# How a Helical Minibinder Meets a Pseudovibrio DUF4410 Protein

We begin with a 93-residue minibinder that rests its fourth and fifth helices against a DUF4410 domain-containing protein from Pseudovibrio.

The target: MMLDRSKALVSVAVLVLTFGVTGCQTSSKDNVFDIAVEEQSGLRQVQSRTFKTKDKENTIQSVMITMQDMGFVIGNADKELGTVSGMKLDGYQLRMTVSVIPRMDGEMLVRANASYNNEPVDSEAAYTDYFKVLEQELKLPAQELG

The starting design: SEAIKRQILEVLRRYLEERGKPEAFEIHAEALERPAGEGAEIDARIFNSAPEEQLREDIADAQGAQREIDAQSPELRRAYRRLQVEVFLGDSQ

A model of the two together, with the target as the first chain:
Amino acid sequence: MMLDRSKALVSVAVLVLTFGVTGCQTSSKDNVFDIAVEEQSGLRQVQSRTFKTKDKENTIQSVMITMQDMGFVIGNADKELGTVSGMKLDGYQLRMTVSVIPRMDGEMLVRANASYNNEPVDSEAAYTDYFKVLEQELKLPAQELG
Amino acid sequence: SEAIKRQILEVLRRYLEERGKPEAFEIHAEALERPAGEGAEIDARIFNSAPEEQLREDIADAQGAQREIDAQSPELRRAYRRLQVEVFLGDSQ
């Protein structure tokens, strides 16, 4: 059997977006981190929501569906780590990783992190829109940190 | 259902063949027919070494195919989401 067939044709269902796993693409941007601490704190709050649910698996599925609804092609999902990664091309590479982290008291913390040509997406509106759609998919209110 | 799955495969076939990529359709179809997770692990080992240009082209094709399925009906869109969940998470659900 020809090698070119397996390389050329396995694109979508098996596409692995490894950018988050290696960490190499994101670590080079950390060197300019006199970003105002206030701005980083505000962005981290917008990137995170909690949901009152003990169902981690359902939360991960809803995260994945929401990313697909926003046009991302899923590249990797890990039920054990609670992560989903996807990529979208629209002139630029938009990459997104969403983590689902169980909290005490029957809550799931969901944190979204996106980059645009390897630079962090800092649009509060973009993250707010993501969680608004996720809230609808989960049928649970998205609770802000704090 | 099997009827909805066939509709999704037909849209994928038409979209990819019209773009000159019938072999990409074979891979998409195979992924939807396989037990979840087995094909993805094998292909992850292969495609982690793929050239960046090939990776971008594959993502663009996947985006276009997904948009084409989404445009058919809300029912097909929803079914495709569930099939994708099964591909990536199915044996751990």
């Amino acid at each position: 059997m020809m090698l070119d067939r397996s390389k050329a044709l396995v694109s979508v269902a098996v596409l692995v977006l490894t950018f988050g796993v290696t960490g190499c693409q994101t670590s080079s941007k950390d060197n300019v981190f006199d970003i105002a601490v206030e701005e980083q704190s505000g962005l981290r709050q917008v990137q995170s929501r909690t949901f009152k649910t003990k169902d981690k698996e359902n939360t991960i599925q809803s995260v994945m569906i929401t990313m697909q609804d926003m046009g991302f092609v899923i590249g990797n999902a890990d039920k054990e780590l609670g992560t989903v990664s996807g990529m979208k091309l629209d002139g630029y590479q938009l990459r997104m990783t969403v983590s689902v982290i169980p909290r005490m008291d029957g809550e799931m913390l969901v944190r979204a992190n996106a980059s645009y040509n390897n630079e962090p997406v800092d649009s509060e509106a973009a993250y707010t829109d993501y969680f608004k759609v996720l809230e609808q998919e989960l049928k649970l209110p998205a609770q802000e940190l704090g | 259902s099997e009827a909805i799955k066939r509709q999704i495969l037909e849209v994928l076939r038409r979209y990819l063949e019209e773009r000159g990529k019938p072999e990409a359709f074979e891979i998409h179809a195979e992924a939807l027919e396989r037990p979840a997770g087995e094909g993805a692990e094998i292909d992850a080992r292969i495609f982690n070494s793929a050239p960046e240009e090939q990776l971008r082209e594959d993502i663009a094709d996947a985006q276009g195919a997904q948009r084409e399925i989404d445009a058919q009906s809300p029912e097909l869109r929803r079914a495709y989401r569930r099939l994708q969940v099964e591909v990536f998470l199915g044996d751990s659900q």

Every structure and binding outcome here is computed, and none is measured.

On binder helix 4, Arg56, Ile59, Ala62 and Gln63 cover a stretch of target strands that includes Val73, Met87 and Leu89. On binder helix 5, Arg81, Val85, Phe88 and Leu89 follow a target helix from Ile60 to Asp69. Notice that each chain has its own Leu89. We compare every mutant with the best design so far, the incumbent, and carry its edits forward only if it ranks higher.

## 1. R81S

Binder Arg81 lies against target Ile65 and Gln68 and forms a salt bridge with Asp69. We shorten it to serine.

Versus the incumbent, this mutant is predicted to be the weaker binder. Serine only grazes Gln68, and the binder moves, picking up other polar contacts. These apparently cannot replace arginine's reach and positive charge, so Arg81 stays.

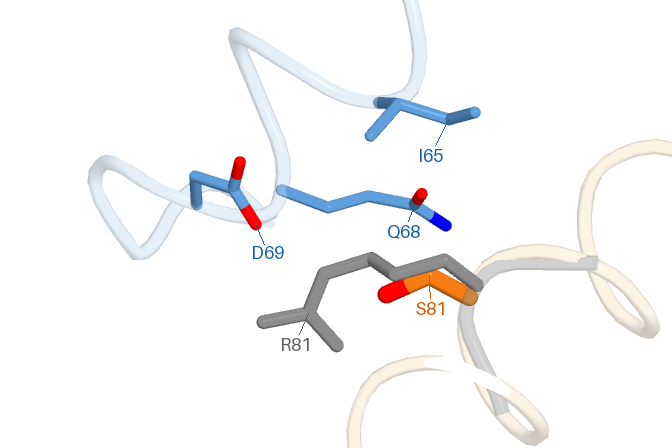
R81S, with the old side chain in gray, the new one in orange, and target Ile65, Gln68 and Asp69 in blue. In every panel, a dashed line is a polar contact in that particular model; a bond that most other predictions lack is treated as absent in the text.

## 2. A24S and S92D

Now we pair A24S with S92D. Binder Ala24, in helix 2, has no lasting target contact, while loop residue Ser92 brushes target Glu57.

Together, the edits are expected to lower affinity, and we keep neither. Neither new residue engages the target, and hydrogen bonds around target Gln68 rearrange. Aspartate near a glutamate may be repelled, but this mutant cannot separate the two edits.

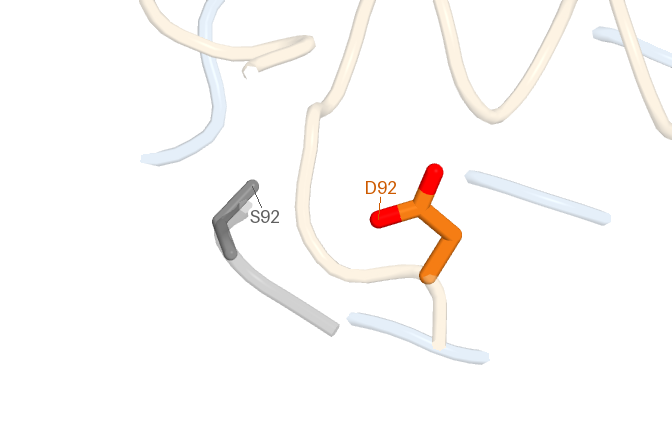
S92D, with the old binder laid onto the new pose and no target residue near enough to draw.

## 3. I27F

Binder Ile27, in helix 2, has no regular partner on the target. We make it phenylalanine.

The prediction places I27F about level with the incumbent. The new ring finds no partner either, although the pose changes and binder Phe47 meets target Gly86. Extra bulk here seems to matter little, and we retain isoleucine.

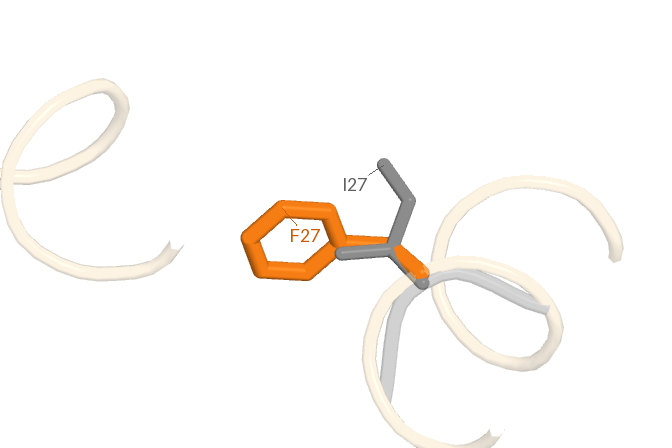
I27F, with the old binder overlaid on the new pose and no target residue in range.

## 4. D43V

In binder helix 3, Asp43 makes no consistent target contact. D43V exchanges its negative charge for a small, branched hydrocarbon.

This mutant is predicted to bind more strongly, and it becomes the incumbent. Val43 lightly touches target Ile74 and Gly75, and in the adjusted pose binder Ile59 reaches target Lys88. Valine plausibly suits this nonpolar patch because, unlike aspartate, it sheds water at little cost.

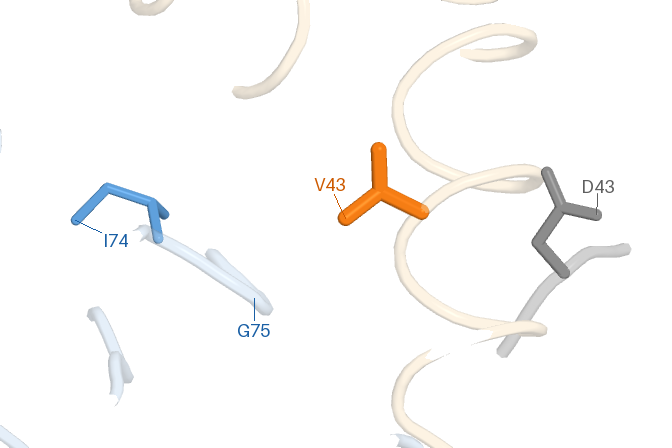
D43V beside target Ile74 and Gly75, with the old binder laid onto the new pose.

## 5. L12F and Q84V

Next come L12F and Q84V. Binder Leu12, in helix 1, does not engage the target, while Gln84, in helix 5, rests on target Gln68.

The pair is expected to raise affinity, so both edits join Val43 in the incumbent. The pose adjusts, and Val84 keeps Gln68 while adding target Ile74. Phe12 stays out of contact. Broader hydrophobic packing is a reasonable explanation, but we cannot credit either edit alone.

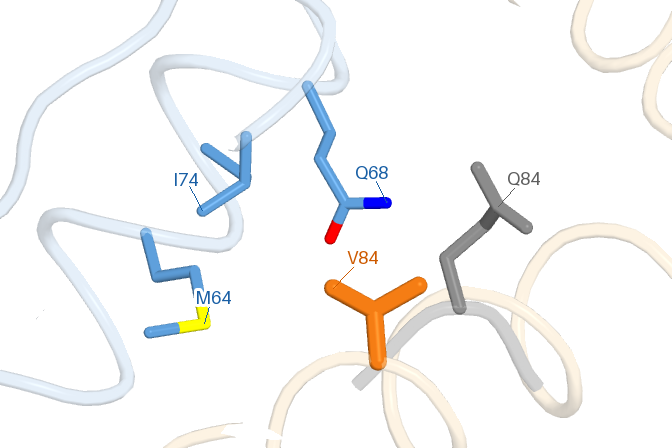
Q84V with target Met64, Gln68 and Ile74.

## 6. E53Y and L89Q

Here we combine E53Y, at a helix 4 position without a target partner, with L89Q. Binder Leu89 nestles among target Ile60, Gln61, Met64 and Lys79.

The calculation puts this mutant roughly level with the incumbent, and neither edit is kept. Gln89 retains only the Ile60 contact and the backbone hydrogen bond to Lys79. Elsewhere, binder Phe47 gains target Ser85, and binder Ile59 loses target Lys88. The contacts do not explain why thinner packing costs so little.

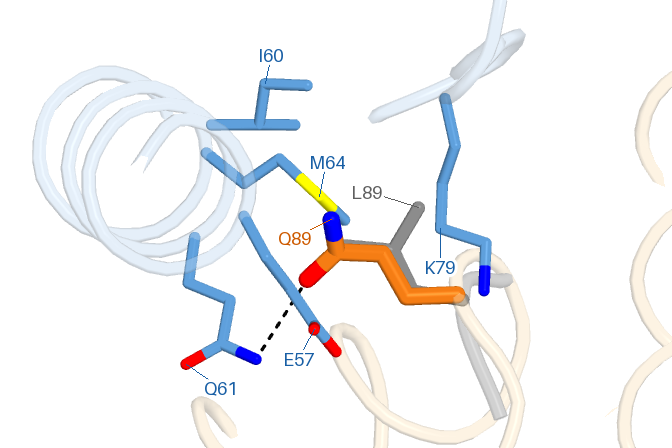
L89Q among target Glu57, Ile60, Gln61, Met64 and Lys79, with the old binder laid onto the new pose.

## 7. A24L and E57S

A24L and E57S alter binder helices 2 and 4, at positions where neither original residue holds a target contact.

Against the incumbent, this mutant is predicted to bind more weakly, and we drop both edits. Leu24 skims target Ala8 and Ser11, binder His28 meets target Val12, and Ser57 remains free. Helix 2 may be drawn toward the target's N-terminal segment in a less favorable pose, though either edit could be responsible.

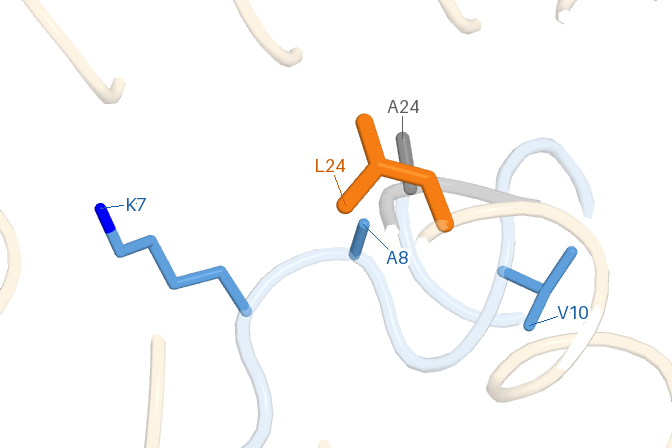
A24L near target Lys7, Ala8 and Val10, with the old binder overlaid on the new pose.

## 8. E53D

We return to binder Glu53, which has no stable target contact, and shorten it to aspartate.

E53D is expected to leave affinity about intact. The pose moves, but Asp53 also finds no partner. With tyrosine tolerated in the earlier pair, this position looks permissive. Glu53 remains.

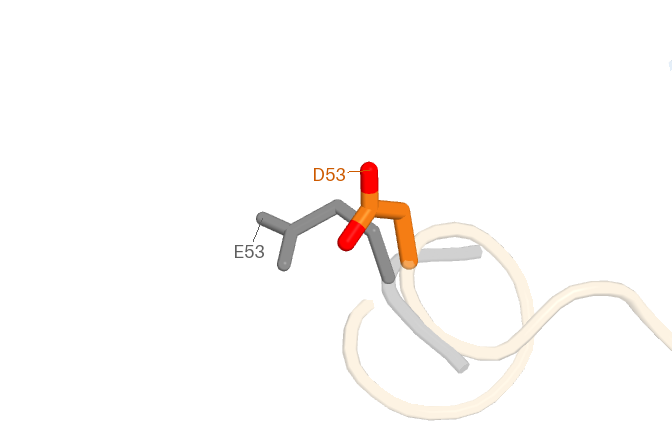
E53D, with the old binder laid onto the new pose and no target residue close enough to show.

## 9. E57N

Binder Glu57 likewise sits in helix 4 without engaging the target. This time we change it alone, to neutral asparagine.

The prediction places E57N above the incumbent, and we carry it forward. Asn57 makes no lasting contact itself. As the binder resettles, its Phe47 gains target Ser85, while its Ile59 and Gln63 lose their packing against target Lys88. The benefit appears indirect, and these contacts do not reveal its cause.

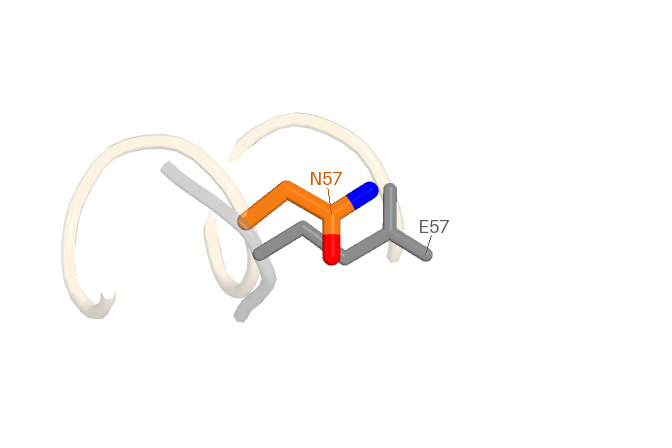
E57N, with the old binder superimposed on the new pose and no target residue in range.

## 10. V85D

Binder Val85, in helix 5, fits against target Gln61, Met64 and Ile65. We substitute aspartate.

Versus the incumbent, V85D is modelled as the weaker binder. Asp85 still meets Gln61 and hydrogen-bonds to it, but the pose changes and Met64 and Ile65 are lost. A hydrogen bond probably cannot repay the cost of putting charge on this hydrophobic surface. Valine stays.

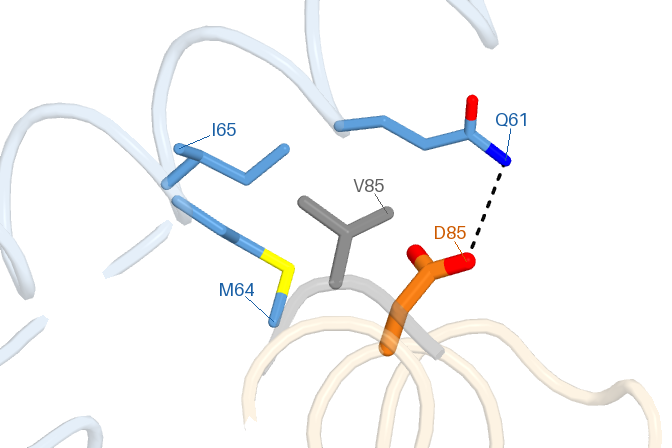
V85D facing target Gln61, Met64 and Ile65.

## 11. S49A

Binder Ser49, in helix 3, touches target Val12. S49A removes just its hydroxyl group.

This edit is expected to lower affinity, so we keep serine. The binder shifts, and Ala49 has no persistent target contact. The hydroxyl may help seat helix 3, although Val12 is not a consistent partner across these designs.

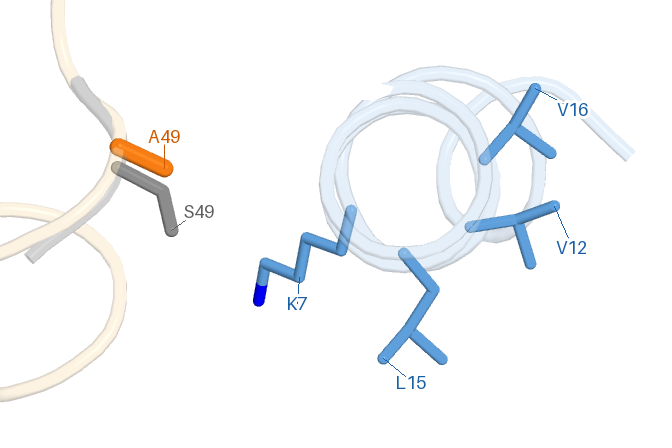
S49A with target Lys7, Val12, Leu15 and Val16.

## 12. F47Y

Binder Phe47, also in helix 3, spreads across target Gly75, Ser85, Gly86 and Met87. F47Y adds a hydroxyl to the ring's tip.

The computed ranking puts F47Y far below the incumbent, and we discard it. No reliable pose emerges, so we have no new contacts to read. Glycines let a ring lie close to a strand's backbone, and such a snug site may offer a hydroxyl neither room nor a partner.

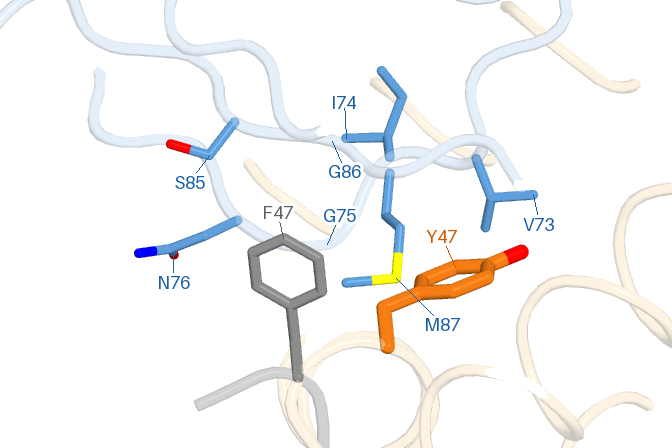
F47Y laid onto the earlier design's pose, beside target Val73 through Asn76 and Ser85 through Met87.

## 13. V85I

Back at binder Val85, against target Gln61, Met64 and Ile65, we now try isoleucine.

V85I is predicted to be about as good a binder as the incumbent, which stays. Ile85 preserves the same contacts, while target Gln61 gains a hydrogen bond from binder Ser92 and loses touch with binder Leu89. Set beside V85D, this suggests that hydrophobic character matters more here than a small difference in size.

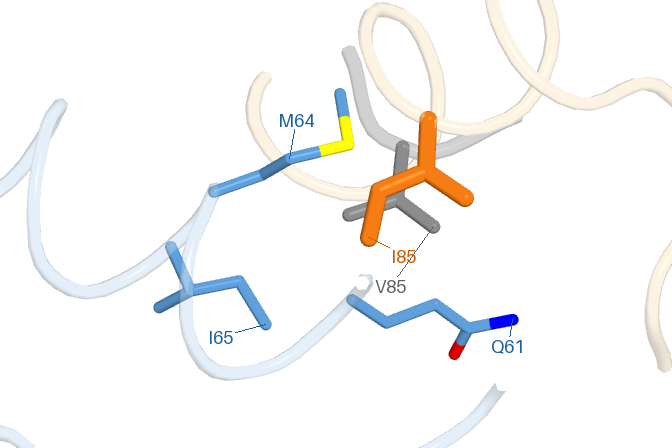
V85I facing target Gln61, Met64 and Ile65.

## 14. R45E and L55F

R45E reverses a charge in binder helix 3, where Arg45 leans on target Val12. L55F enlarges a helix 4 residue that rests on target Met87.

These edits are expected to lower affinity, and neither is kept. In the altered pose, Phe55 still meets Met87, but Glu45 loses Val12. That loss might explain the result, though the bulkier ring could also contribute.

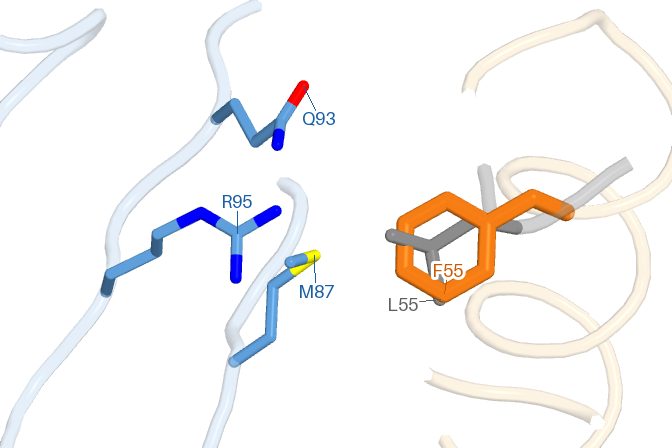
L55F with target Met87, Gln93 and Arg95.

## 15. Y80S

Binder Tyr80, in helix 5, makes only glancing contact with target Gln68. We cut it down to serine.

The prediction places Y80S far below the incumbent, with no trustworthy pose for the complex. So slight a contact hardly explains so large a drop. Perhaps the ring braces the binder's own fold and holds helix 5 in position. We keep tyrosine.

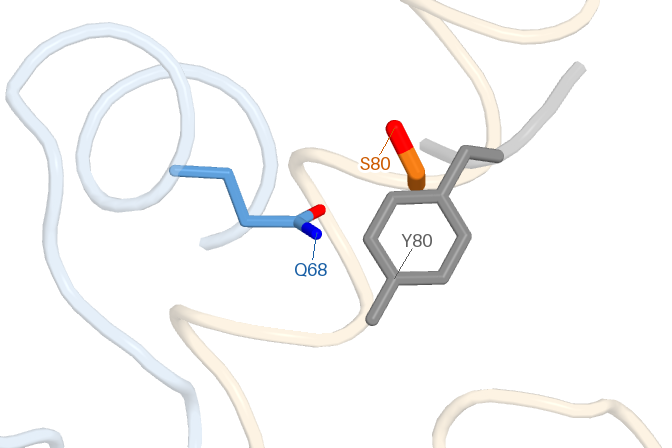
Y80S laid onto the earlier design's pose, with target Gln68.

## 16. S92D

Now we take S92D by itself. In the incumbent, the binder's Ser92 just brushes target Gln61.

This mutant is predicted to be the weaker binder, so serine stays. Asp92 makes no stable contact, the pose changes, and binder Phe47 loses target Ser85. Both mutants carrying Asp92 thus fall behind, which fits, without proving, repulsion from nearby target Glu57.

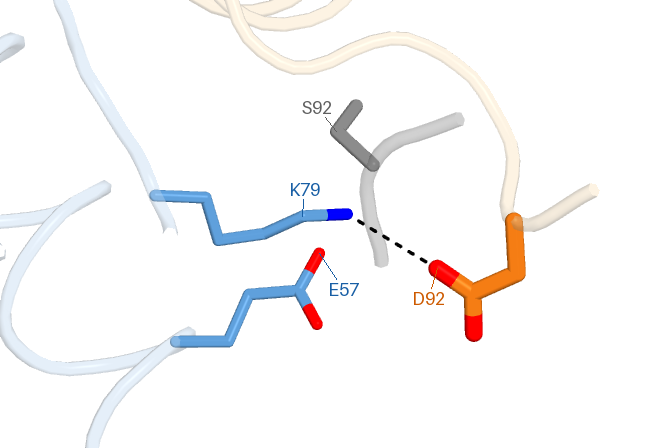
S92D with target Glu57 and Lys79, the old binder laid onto the new pose.

## 17. D58F

Binder Asp58, in helix 4, has no regular target partner, although its neighbor Ile59 is in the interface. We replace it with phenylalanine.

D58F is expected to raise affinity, and it joins the incumbent. Phe58 only grazes target Val73, but binder Phe47 now reaches target Val73 and Ile74 in place of Ser85. Binder Gln66 gives up a hydrogen bond to target Gln68, though it ends up bonded to that residue's backbone. Exchanging a charge for a ring plausibly consolidates the hydrophobic cluster around Val73.

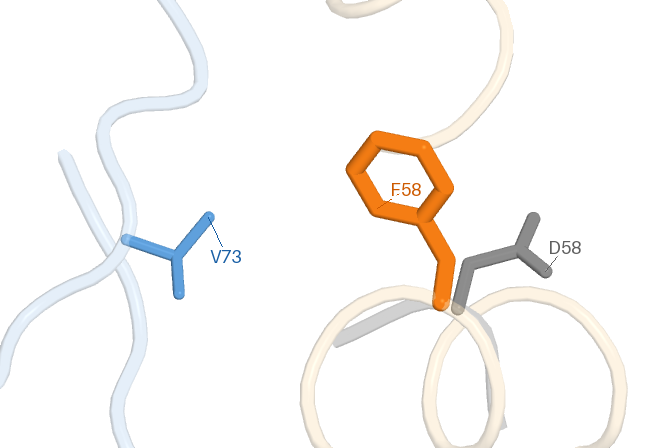
D58F beside target Val73.

## What this target wants from a binder

The best design overall carries L12F, D43V, E57N, D58F and Q84V. It ranks far above the start, and its interface is predicted with confidence.

Its sequence: SEAIKRQILEVFRRYLEERGKPEAFEIHAEALERPAGEGAEIVARIFNSAPEEQLRNFIADAQGAQREIDAQSPELRRAYRRLVVEVFLGDSQ

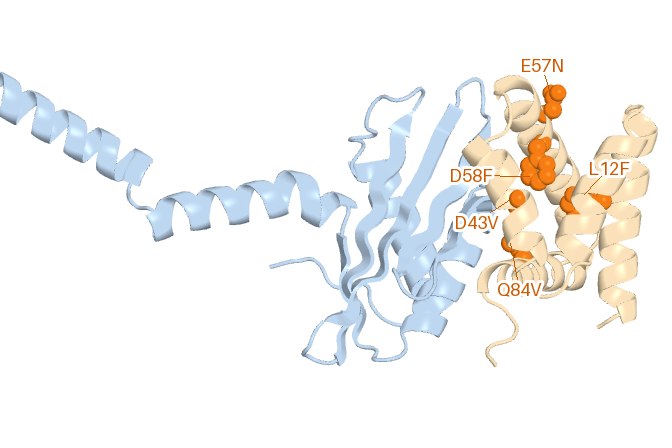
The whole final complex, with the target in pale blue, the binder in pale orange, and side chains that differ from the start as orange spheres.

The predictions favor hydrophobic cover over the target's strands, especially Val73 to Gly75, Met87 and Leu89. Binder Phe47 and Ile59 are central there, with Val43, Leu55, Phe58 and Ala62 around them. Along the target's helix, they favor valine or isoleucine at binder position 85, flanked by Val84, Phe88 and Leu89, although Phe88 is untested and position 89 tolerates glutamine in a paired edit.

Polar contacts complete the modelled interface. Binder position 81 favors a long, positive side chain, joining Arg77 in salt bridges to target Asp69. Binder Asn48 hydrogen-bonds to target Asn76, and binder Gln63 and Gln66 to the target's backbone.

The predictions argue against aspartate at binder positions 43, 58, 85 and 92, against adding a hydroxyl to Phe47 or removing one from Ser49, and against trimming Tyr80 or Arg81 to serine. They also prefer asparagine to glutamate at binder position 57, so even residues outside the interface deserve our attention.